# Substitutions in a nanobody designed against macrophage migration inhibitory factor

The target is a bacterial macrophage migration inhibitory factor (MIF).

Target sequence: MPIANCFIKDKHVSQQELQELTERWAEQVNVDIKDICLTFIPNCMQGGQQYDVLVNLYLPSLWDQDNIKQIQKSLLNILKGFFGTEASEIFIMTSIIRSGHVVEDGEIVEW

Starting nanobody, numbered sequentially along the chain: QVQLQESGGGLVQPGGSLRLSCAASGTIFVMRNLGWYRQAPGKERELVASIRWNNKTKYAESVEGRFTISRDNVKNTLYLQMNSLKPEDTAMYYCRDETSKSWGQGTQVTVSS

Modelled complex:
């Protein structure tokens, strides 16, 4: 973690563009590229309030409030620049994952 | 920039113990992957122990069971508890931030009777 699932309304993104964007974000937040994941889910239909990008962000409980704010702002700026859209068209919701609520490499991960 | 400063090295008799510390500054410590390395005269620098952000650890076979890596995210400090020290453990010990690939200055550990 961080893990970000980005629901994208109607823009095509190549795998190479996604990889480069994820590397840039990893560098800005000082996280190893192998510990971060950015997923784009394209062609999403939305009812109600419309967003160009809707994000579910998952962070481990180790992050304090200031770090959470910093990583959210970094993600916002990266996505804003990449999609050429306004900050108001990007919605980021963050969920905190407790120790023991992750399985990685076939093991329950505790911190 | 990440800055790393080791301390706690010194001269110790075989079978003795030392605790190395590495203070980190200038970055978000809690998500860092960190490690201890050592270099004896005339040898290559080798990994001694590593700790991932989720506290998963790895040890060199030569130190497993004797050395313990740990960290304190409040103090931004990485530790290496070295027990049952042997003359073969004599080396300069370095901490490394694996995420930024930054090195500390090193601290000398000498095990001799």
């Amino acid at each position: 973690m961080p893990i970000a699932n980005c629901f994208i309304k109607d823009k095509h993104v190549s795998q190479q563009e996604l990889q480069e964007l994820t590397e840039r974000w990893a560098e800005q937040v000082n996280v190893d590229i192998k510990d971060i994941c950015l997923t784009f889910i394209p062609n999403c239909m939305q009812g109600g309030q419309q967003y160009d990008v809707l994000v579910n962000l998952y962070l481990p409980s180790l992050w304090d409030q200031d770090n959470i704010k910093q990583i959210q702002k970094s993600l916002l700026n990266i996505l804003k620049g990449f999609f050429g859209t306004e900050a108001s068209e990007i919605f980021i919701m963050t969920s905190i994952i407790r120790s023991g609520h992750v399985v990685e490499d076939g093991e329950i991960v505790e911190w | 920039q990440v800055q790393l400063q080791e301390s706690g090295g010194g001269l110790v008799q075989p079978g003795g113990s030392l605790r190395l510390s590495c203070a980190a500054s200038g970055t978000i410590f809690v998500m860092r992957n960190l490690g201890w390395y050592r270099q004896a005269p005339g040898k290559e620098r080798e990994l001694v122990a590593s700790i991932r952000w989720n506290n998963k650890t790895k040890y060199a076979e030569s130190v497993e069971g004797r050395f313990t890596i740990s960290r304190d995210n409040v103090k931004n400090t990485l530790y290496l508890q070295m027990n049952s020290l042997k003359p073969e453990d004599t080396a300069m010990y370095y901490c490394r931030d694996e995420t930024s690939k930054s090195w500390g200055q090193g601290t000398q550990v000498t095990v001799s009777s």

All structures and binding changes described here come from computer prediction, not from laboratory measurement.

1. Substituting Thr27 to Ile, Asn33 to Asp, Trp53 to Ser and Thr99 to Ser in the nanobody is a predicted loss for binding. The mutant has no reliable pose. In the starting design, Asn33 of CDR1 hydrogen-bonds to MIF Asp35, and Trp53 of CDR2 lies against MIF Asp35, Pro60, Leu62 and Trp111. Thr27 only grazes the target, while Thr99 of CDR3 rests on it. Pairing two carboxylates and removing a large ring are both plausible costs, but the four effects cannot be separated.

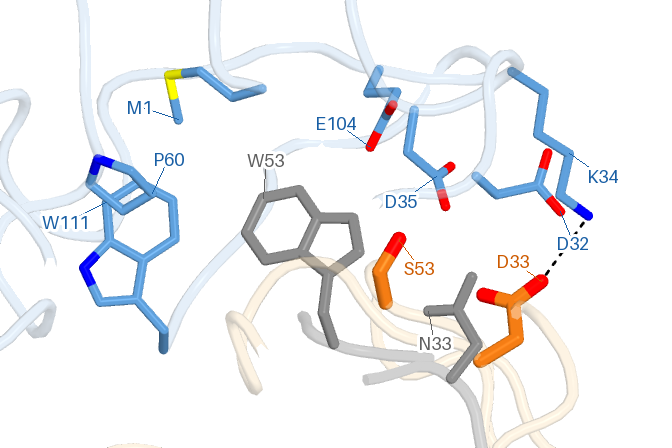
Trp53 to Ser and Asn33 to Asp near MIF Asp35, Pro60 and Trp111, with old side chains gray, new ones orange and target residues blue. These views use one predicted model apiece and draw its polar contacts as dashes; the text goes by what most predictions agree on, which may be fewer bonds.

2. With Asn54 to Glu, predicted binding goes up. Both side chains rest on MIF Val109, so the local contact does not explain the gain. Elsewhere, nanobody Ile28 picks up MIF Val29 and Gln70, and nanobody Val30 picks up MIF Trp63. Nanobody Met31 leaves MIF Pro60, and nanobody Arg52 loses its salt bridge to MIF Glu104. This mutant becomes the parent sequence, the best design so far and the basis for further substitutions.

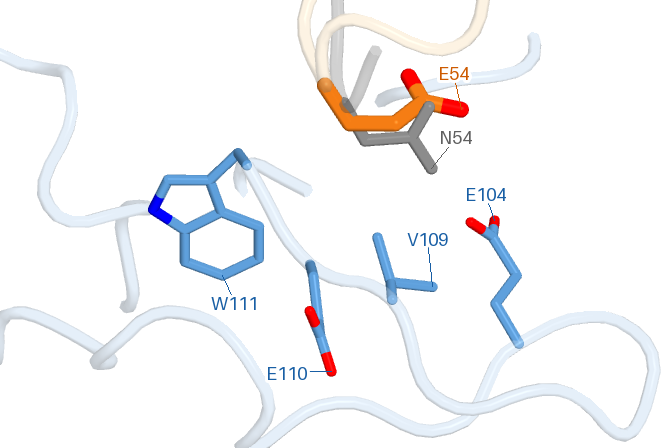
Asn54 to Glu beside MIF Val109, Glu110 and Trp111.

3. Introduced into the parent sequence, Arg52 to Lys produces a predicted loss in binding. Arg52 in CDR2 forms a salt bridge with MIF Asp35, and the lysine mutant cannot be placed with confidence. Since the charge is conserved, the site probably depends on arginine's reach or on its flat guanidinium group, which can offer a carboxylate two hydrogen bonds.

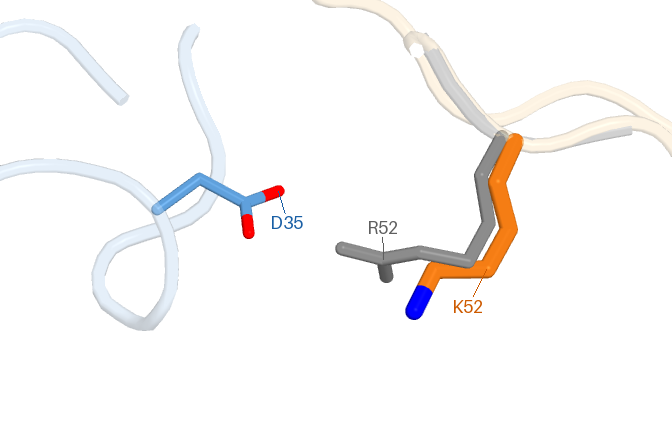
Arg52 to Lys with MIF Asp35.

4. Thr99 to Leu is a large loss for predicted binding. The threonine sits against MIF Val31 and Asp32, whereas the mutant yields no dependable pose. Leucine is longer and branches farther from the backbone, so it may not fit a space that suits a compact residue.

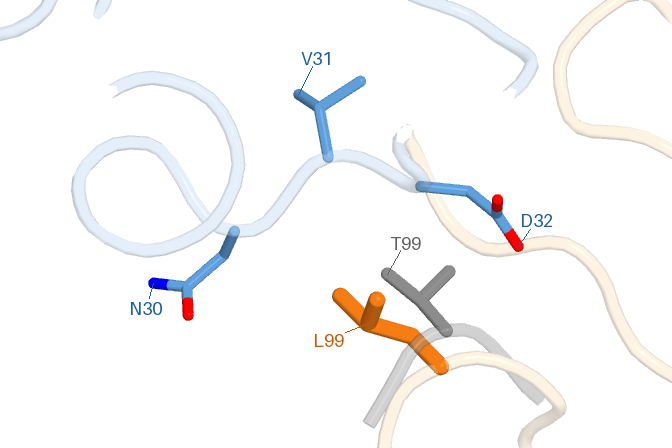
Thr99 to Leu beside MIF Asn30, Val31 and Asp32.

5. Predicted binding rises sharply with Arg32 to Ala in CDR1. The arginine lies against MIF Asn30, which alanine hardly reaches. Nanobody Ser100 gains a backbone hydrogen bond to that asparagine, while nanobody Ile28 loses contact with MIF Asn67. A contact is not necessarily favorable, and the long arginine may have hindered the approach to this target loop. The mutant becomes the parent sequence.

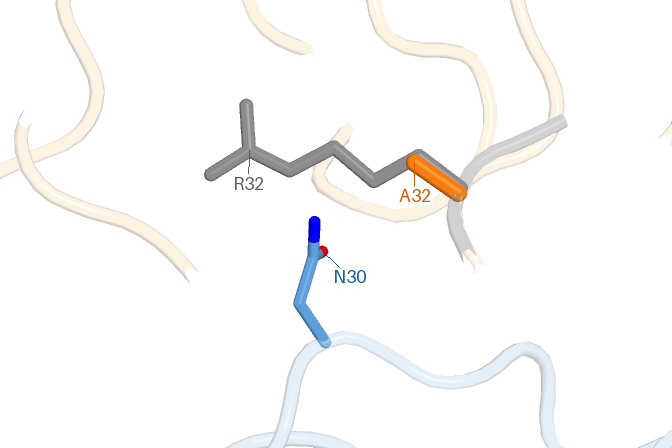
Arg32 to Ala with MIF Asn30.

6. In this parent sequence, Val30 to Ala produces a large predicted loss in binding. The valine, in CDR1, touches both Leu62 and Trp63 of MIF, while alanine keeps only the tryptophan. The hydrogen bond from nanobody Ser100 to MIF Asn30 also disappears. Valine's two methyl groups probably help to cover this hydrophobic patch.

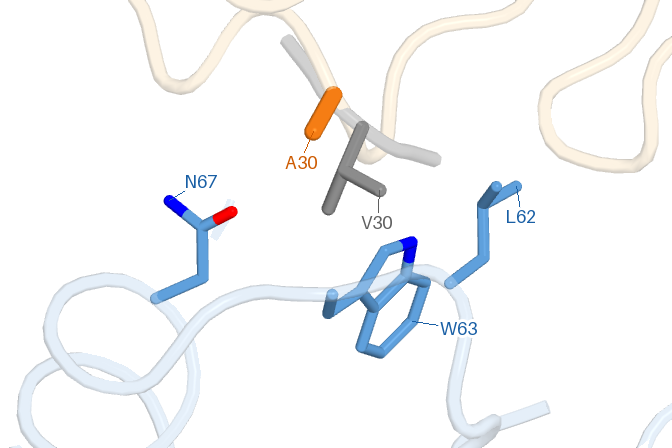
Val30 to Ala near MIF Leu62, Trp63 and Asn67.

7. The combination of Met31 to Thr, Asn55 to Gly, Lys58 to Glu and Thr99 to Val is a predicted gain for binding. Met31 lies against MIF Val31, Pro60 and Trp63; threonine gives up the proline but adds hydrogen bonds to the backbone of MIF Val29 and Asn30. Val99 matches threonine's shape and keeps its contacts with MIF Asn30, Val31 and Asp32. In CDR2, Asn55 only brushes MIF Trp111, and neither Gly55 nor either residue at 58 makes a lasting contact.

Elsewhere, nanobody Thr27 settles against MIF Asn30, and nanobody Val30 gains a backbone hydrogen bond to MIF Trp63 and a contact with MIF Asn67. Nanobody Ile28 leaves MIF Trp63, nanobody Trp53 leaves MIF Leu62, and the Ser100 hydrogen bond is lost. The new bonds from Thr31 may contribute, but no substitution is tested alone. All four enter the parent sequence.

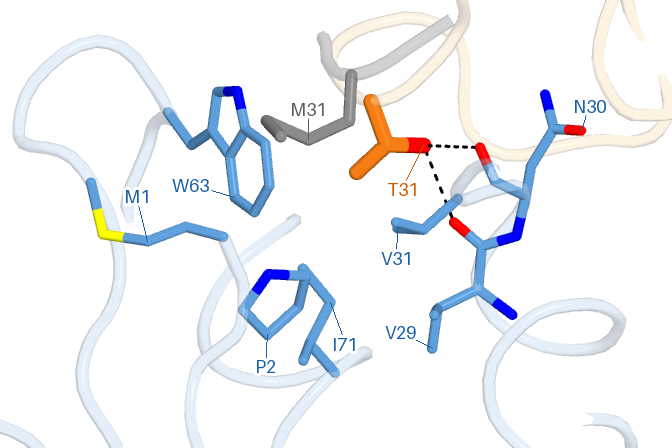
Met31 to Thr among MIF Val29, Asn30, Val31 and Trp63.

8. With Ile28 to Pro, predicted binding falls steeply. The isoleucine, in CDR1, nestles against MIF Val29 and Gln70 and makes a backbone hydrogen bond to MIF Asn30. Proline retains the bond, but its only packing is against that asparagine. The lost reach toward the target's helices, perhaps with a stiffer loop, is the likely cost.

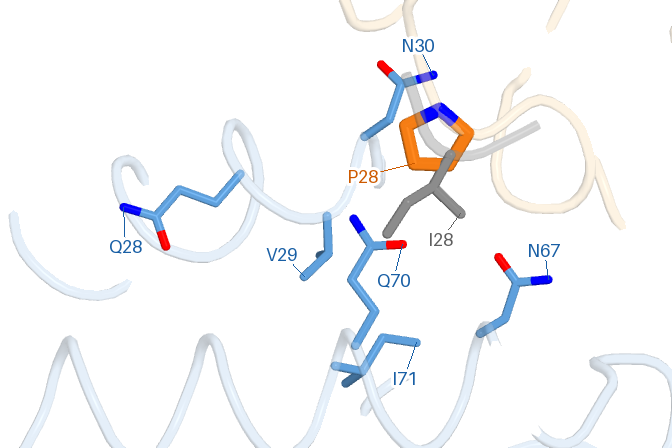
Ile28 to Pro near MIF Val29, Asn30 and Gln70.

9. Introduced together, Ile28 to Leu, Val30 to Ala, Asn33 to Asp and Asp97 to Arg produce a large predicted loss in binding. No reliable pose emerges. All four original residues contact the target, including Asp97 of CDR3, which hydrogen-bonds to MIF Asn30. Ala30 was already unfavorable alone in an earlier parent sequence, but the share of each substitution here is unknown.

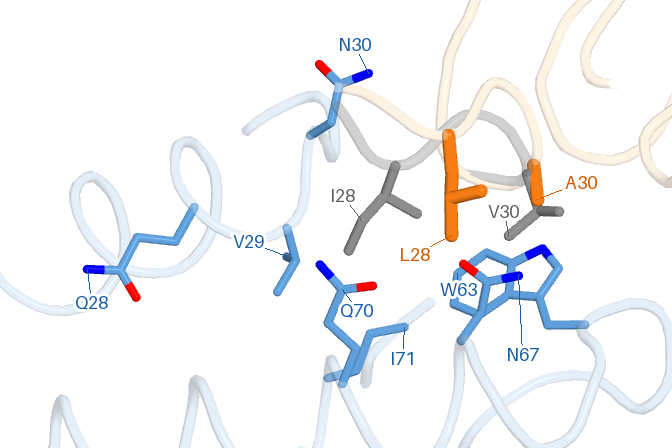
Ile28 to Leu and Val30 to Ala, overlaid on the parent's pose, near MIF Val29, Trp63, Asn67 and Gln70.

10. Val30 to Thr is a loss for predicted binding. Threonine forms a hydrogen bond to MIF Asn67, but gives up valine's packing against MIF Trp63 and Asn67 and its backbone bond to the tryptophan. The two side chains are almost the same shape, which suggests that nonpolar character matters here.

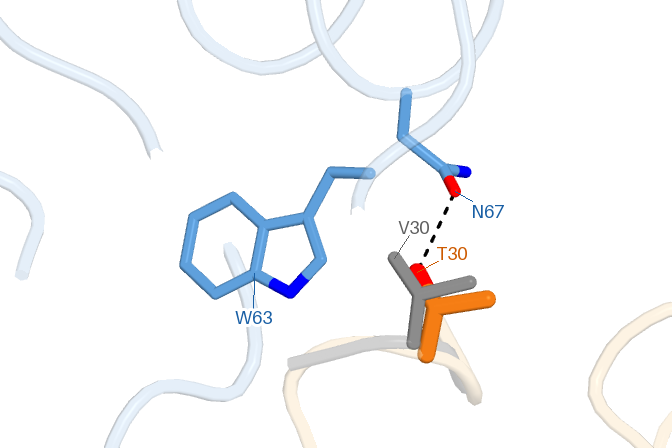
Val30 to Thr beside MIF Trp63 and Asn67.

11. Predicted binding goes down with Asp97 to Tyr. The aspartate's hydrogen bond to MIF Asn30 gives way to a glancing contact, and nanobody Val99 loses its packing on MIF Asn30 and Val31. A short hydrogen-bond acceptor seems to hold CDR3 against this loop better than a bulky ring does.

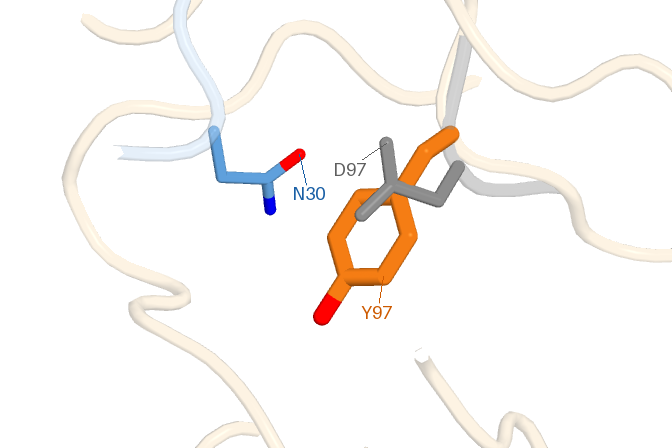
Asp97 to Tyr with MIF Asn30.

12. Placed in the parent sequence, Val30 to Gly produces a predicted loss in binding. The backbone hydrogen bond to MIF Trp63 survives, but no side chain remains to cover MIF Trp63 and Asn67. As with alanine and threonine, reduced nonpolar contact is the likely cause. Alanine's larger penalty arose in a different parent sequence, so the two cannot be compared directly.

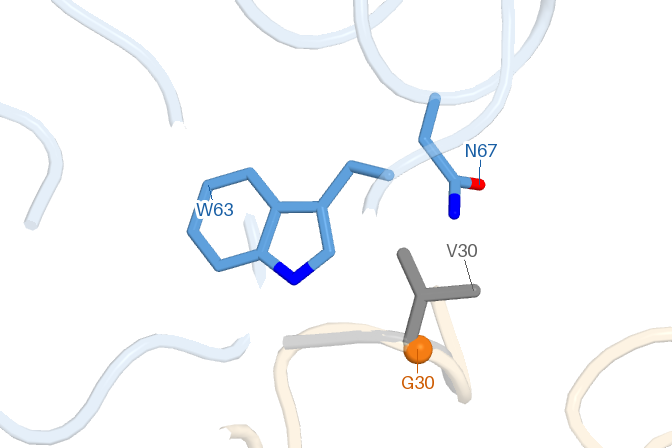
Val30 to Gly beside MIF Trp63 and Asn67.

13. Arg52 to Thr is a large predicted loss for binding, and the mutant's pose is uncertain. Threonine is short and neutral, so it cannot reproduce the salt bridge to MIF Asp35. Together with the lysine mutant, this points to a preference for arginine itself.

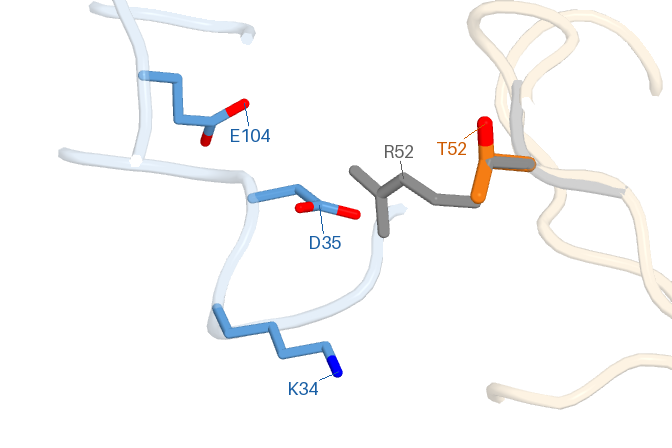
Arg52 to Thr, overlaid on the parent's pose, near MIF Lys34, Asp35 and Glu104.

14. With Ile28 to Val, predicted binding drops. Valine keeps the contact with MIF Val29 and the backbone bond to MIF Asn30, but no longer reaches MIF Gln70. Nanobody Thr27 also slips off MIF Asn30. Isoleucine's one extra carbon appears to matter, consistent with the proline mutant, which also misses the glutamine.

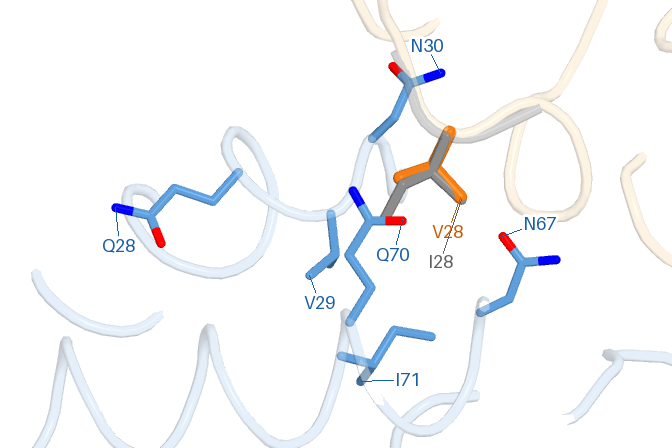
Ile28 to Val near MIF Val29, Asn30 and Gln70.

15. Introduced as a set, Ile28 to Trp, Val30 to Trp, Asn33 to Tyr and Asp97 to Ser produce a large loss in predicted binding. No trustworthy pose is found. Three large rings may overcrowd CDR1, and the hydrogen bonds to MIF Asp35 and Asn30 lose their original partners, but the individual effects are unresolved.

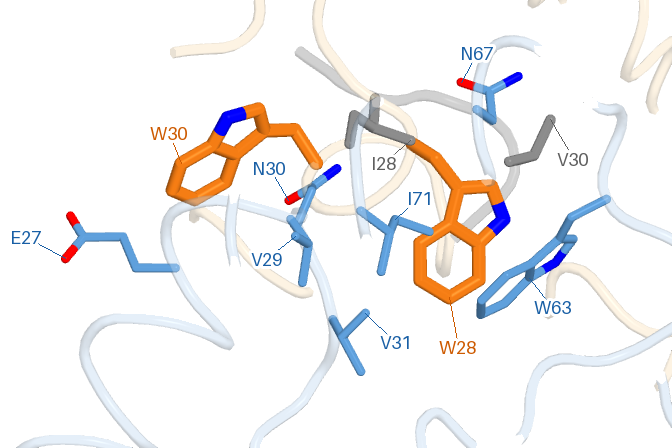
Ile28 to Trp and Val30 to Trp, overlaid on the parent's pose, near MIF Val29, Asn30, Trp63 and Asn67.

16. Predicted binding goes down sharply with Ala32 to Arg, which restores the starting residue. Arginine again lies against MIF Asn30, which alanine scarcely touches, and nanobody Thr27 loses its packing there. Alanine is thus favored over arginine in two backgrounds, probably because it leaves room for other residues around this asparagine.

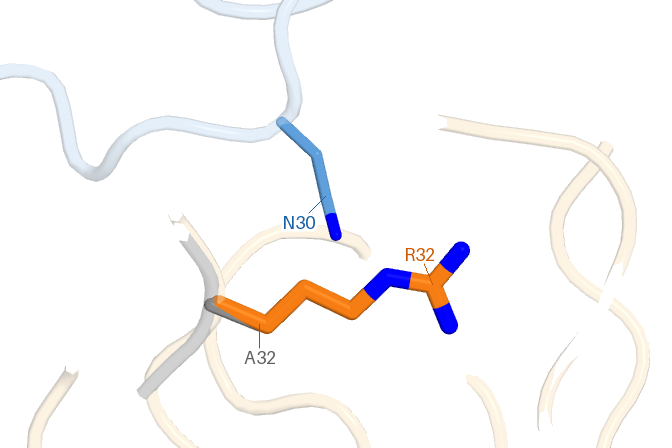
Ala32 to Arg with MIF Asn30.

17. Combining Ile28 to Gly, Ala32 to Ile, Trp53 to Asn and Ser100 to Asp produces a large predicted loss in binding. The mutant has no credible pose. It removes the isoleucine that meets MIF Val29 and Gln70 and the ring that covers MIF Pro60, Trp63 and Trp111. It also enlarges two residues that only skim MIF Asn30. Any of these changes could contribute.

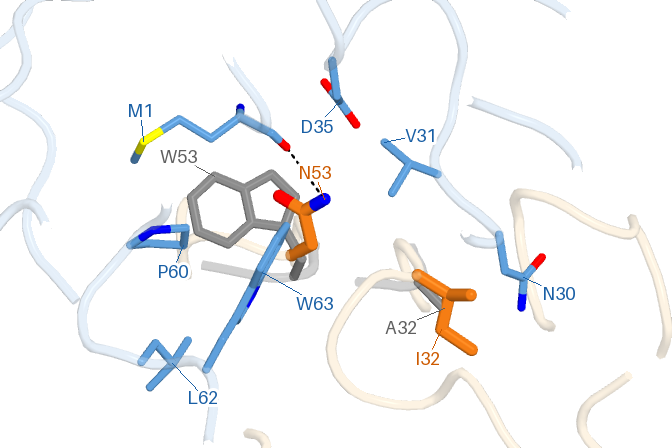
Trp53 to Asn and Ala32 to Ile near MIF Asn30, Pro60 and Trp63.

The best design overall is mutant 7, which carries Met31 to Thr, Arg32 to Ala, Asn54 to Glu, Asn55 to Gly, Lys58 to Glu and Thr99 to Val. Its interface is modelled with confidence, and its predicted binding is far better than that of the starting design.

Final sequence: QVQLQESGGGLVQPGGSLRLSCAASGTIFVTANLGWYRQAPGKERELVASIRWEGKTEYAESVEGRFTISRDNVKNTLYLQMNSLKPEDTAMYYCRDEVSKSWGQGTQVTVSS

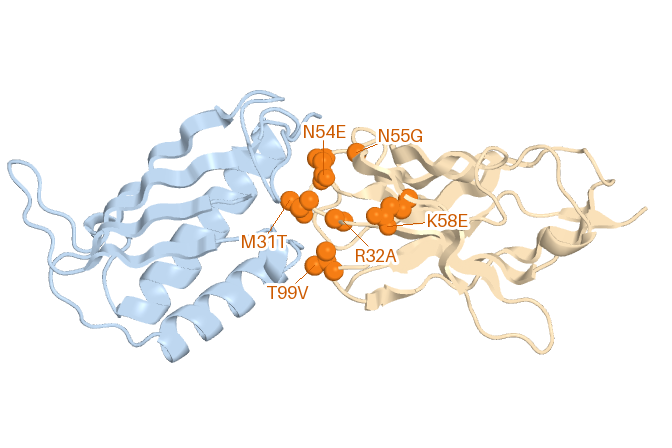
The final complex, with MIF pale blue, the nanobody pale orange and the side chains that differ from the start as orange spheres.

For this target, the predictions favor branched nonpolar residues in CDR1: Ile28 against MIF Val29 and Gln70, and Val30 against MIF Trp63 and Asn67. Around MIF Asn30 they favor a small residue at nanobody position 32 and compact hydrogen-bonding partners, with the clearest evidence for Asp97 and supporting contacts from Thr27 and Thr31. Nanobody position 99 accommodates threonine or valine.

In CDR2, the predictions favor Arg52 paired with MIF Asp35, and glutamate over asparagine at 54, beside MIF Val109 and Trp111. Nanobody Asn33 also bonds to MIF Asp35, and nanobody Trp53 covers MIF Pro60, Trp63 and Trp111, although neither is tested alone. The changes to avoid in the nanobody, on these predictions, are shortening Ile28, making Val30 smaller or polar, replacing Arg52 even with lysine, and adding bulk such as Arg32, Tyr97 or Leu99 beside the target's Asn30 loop.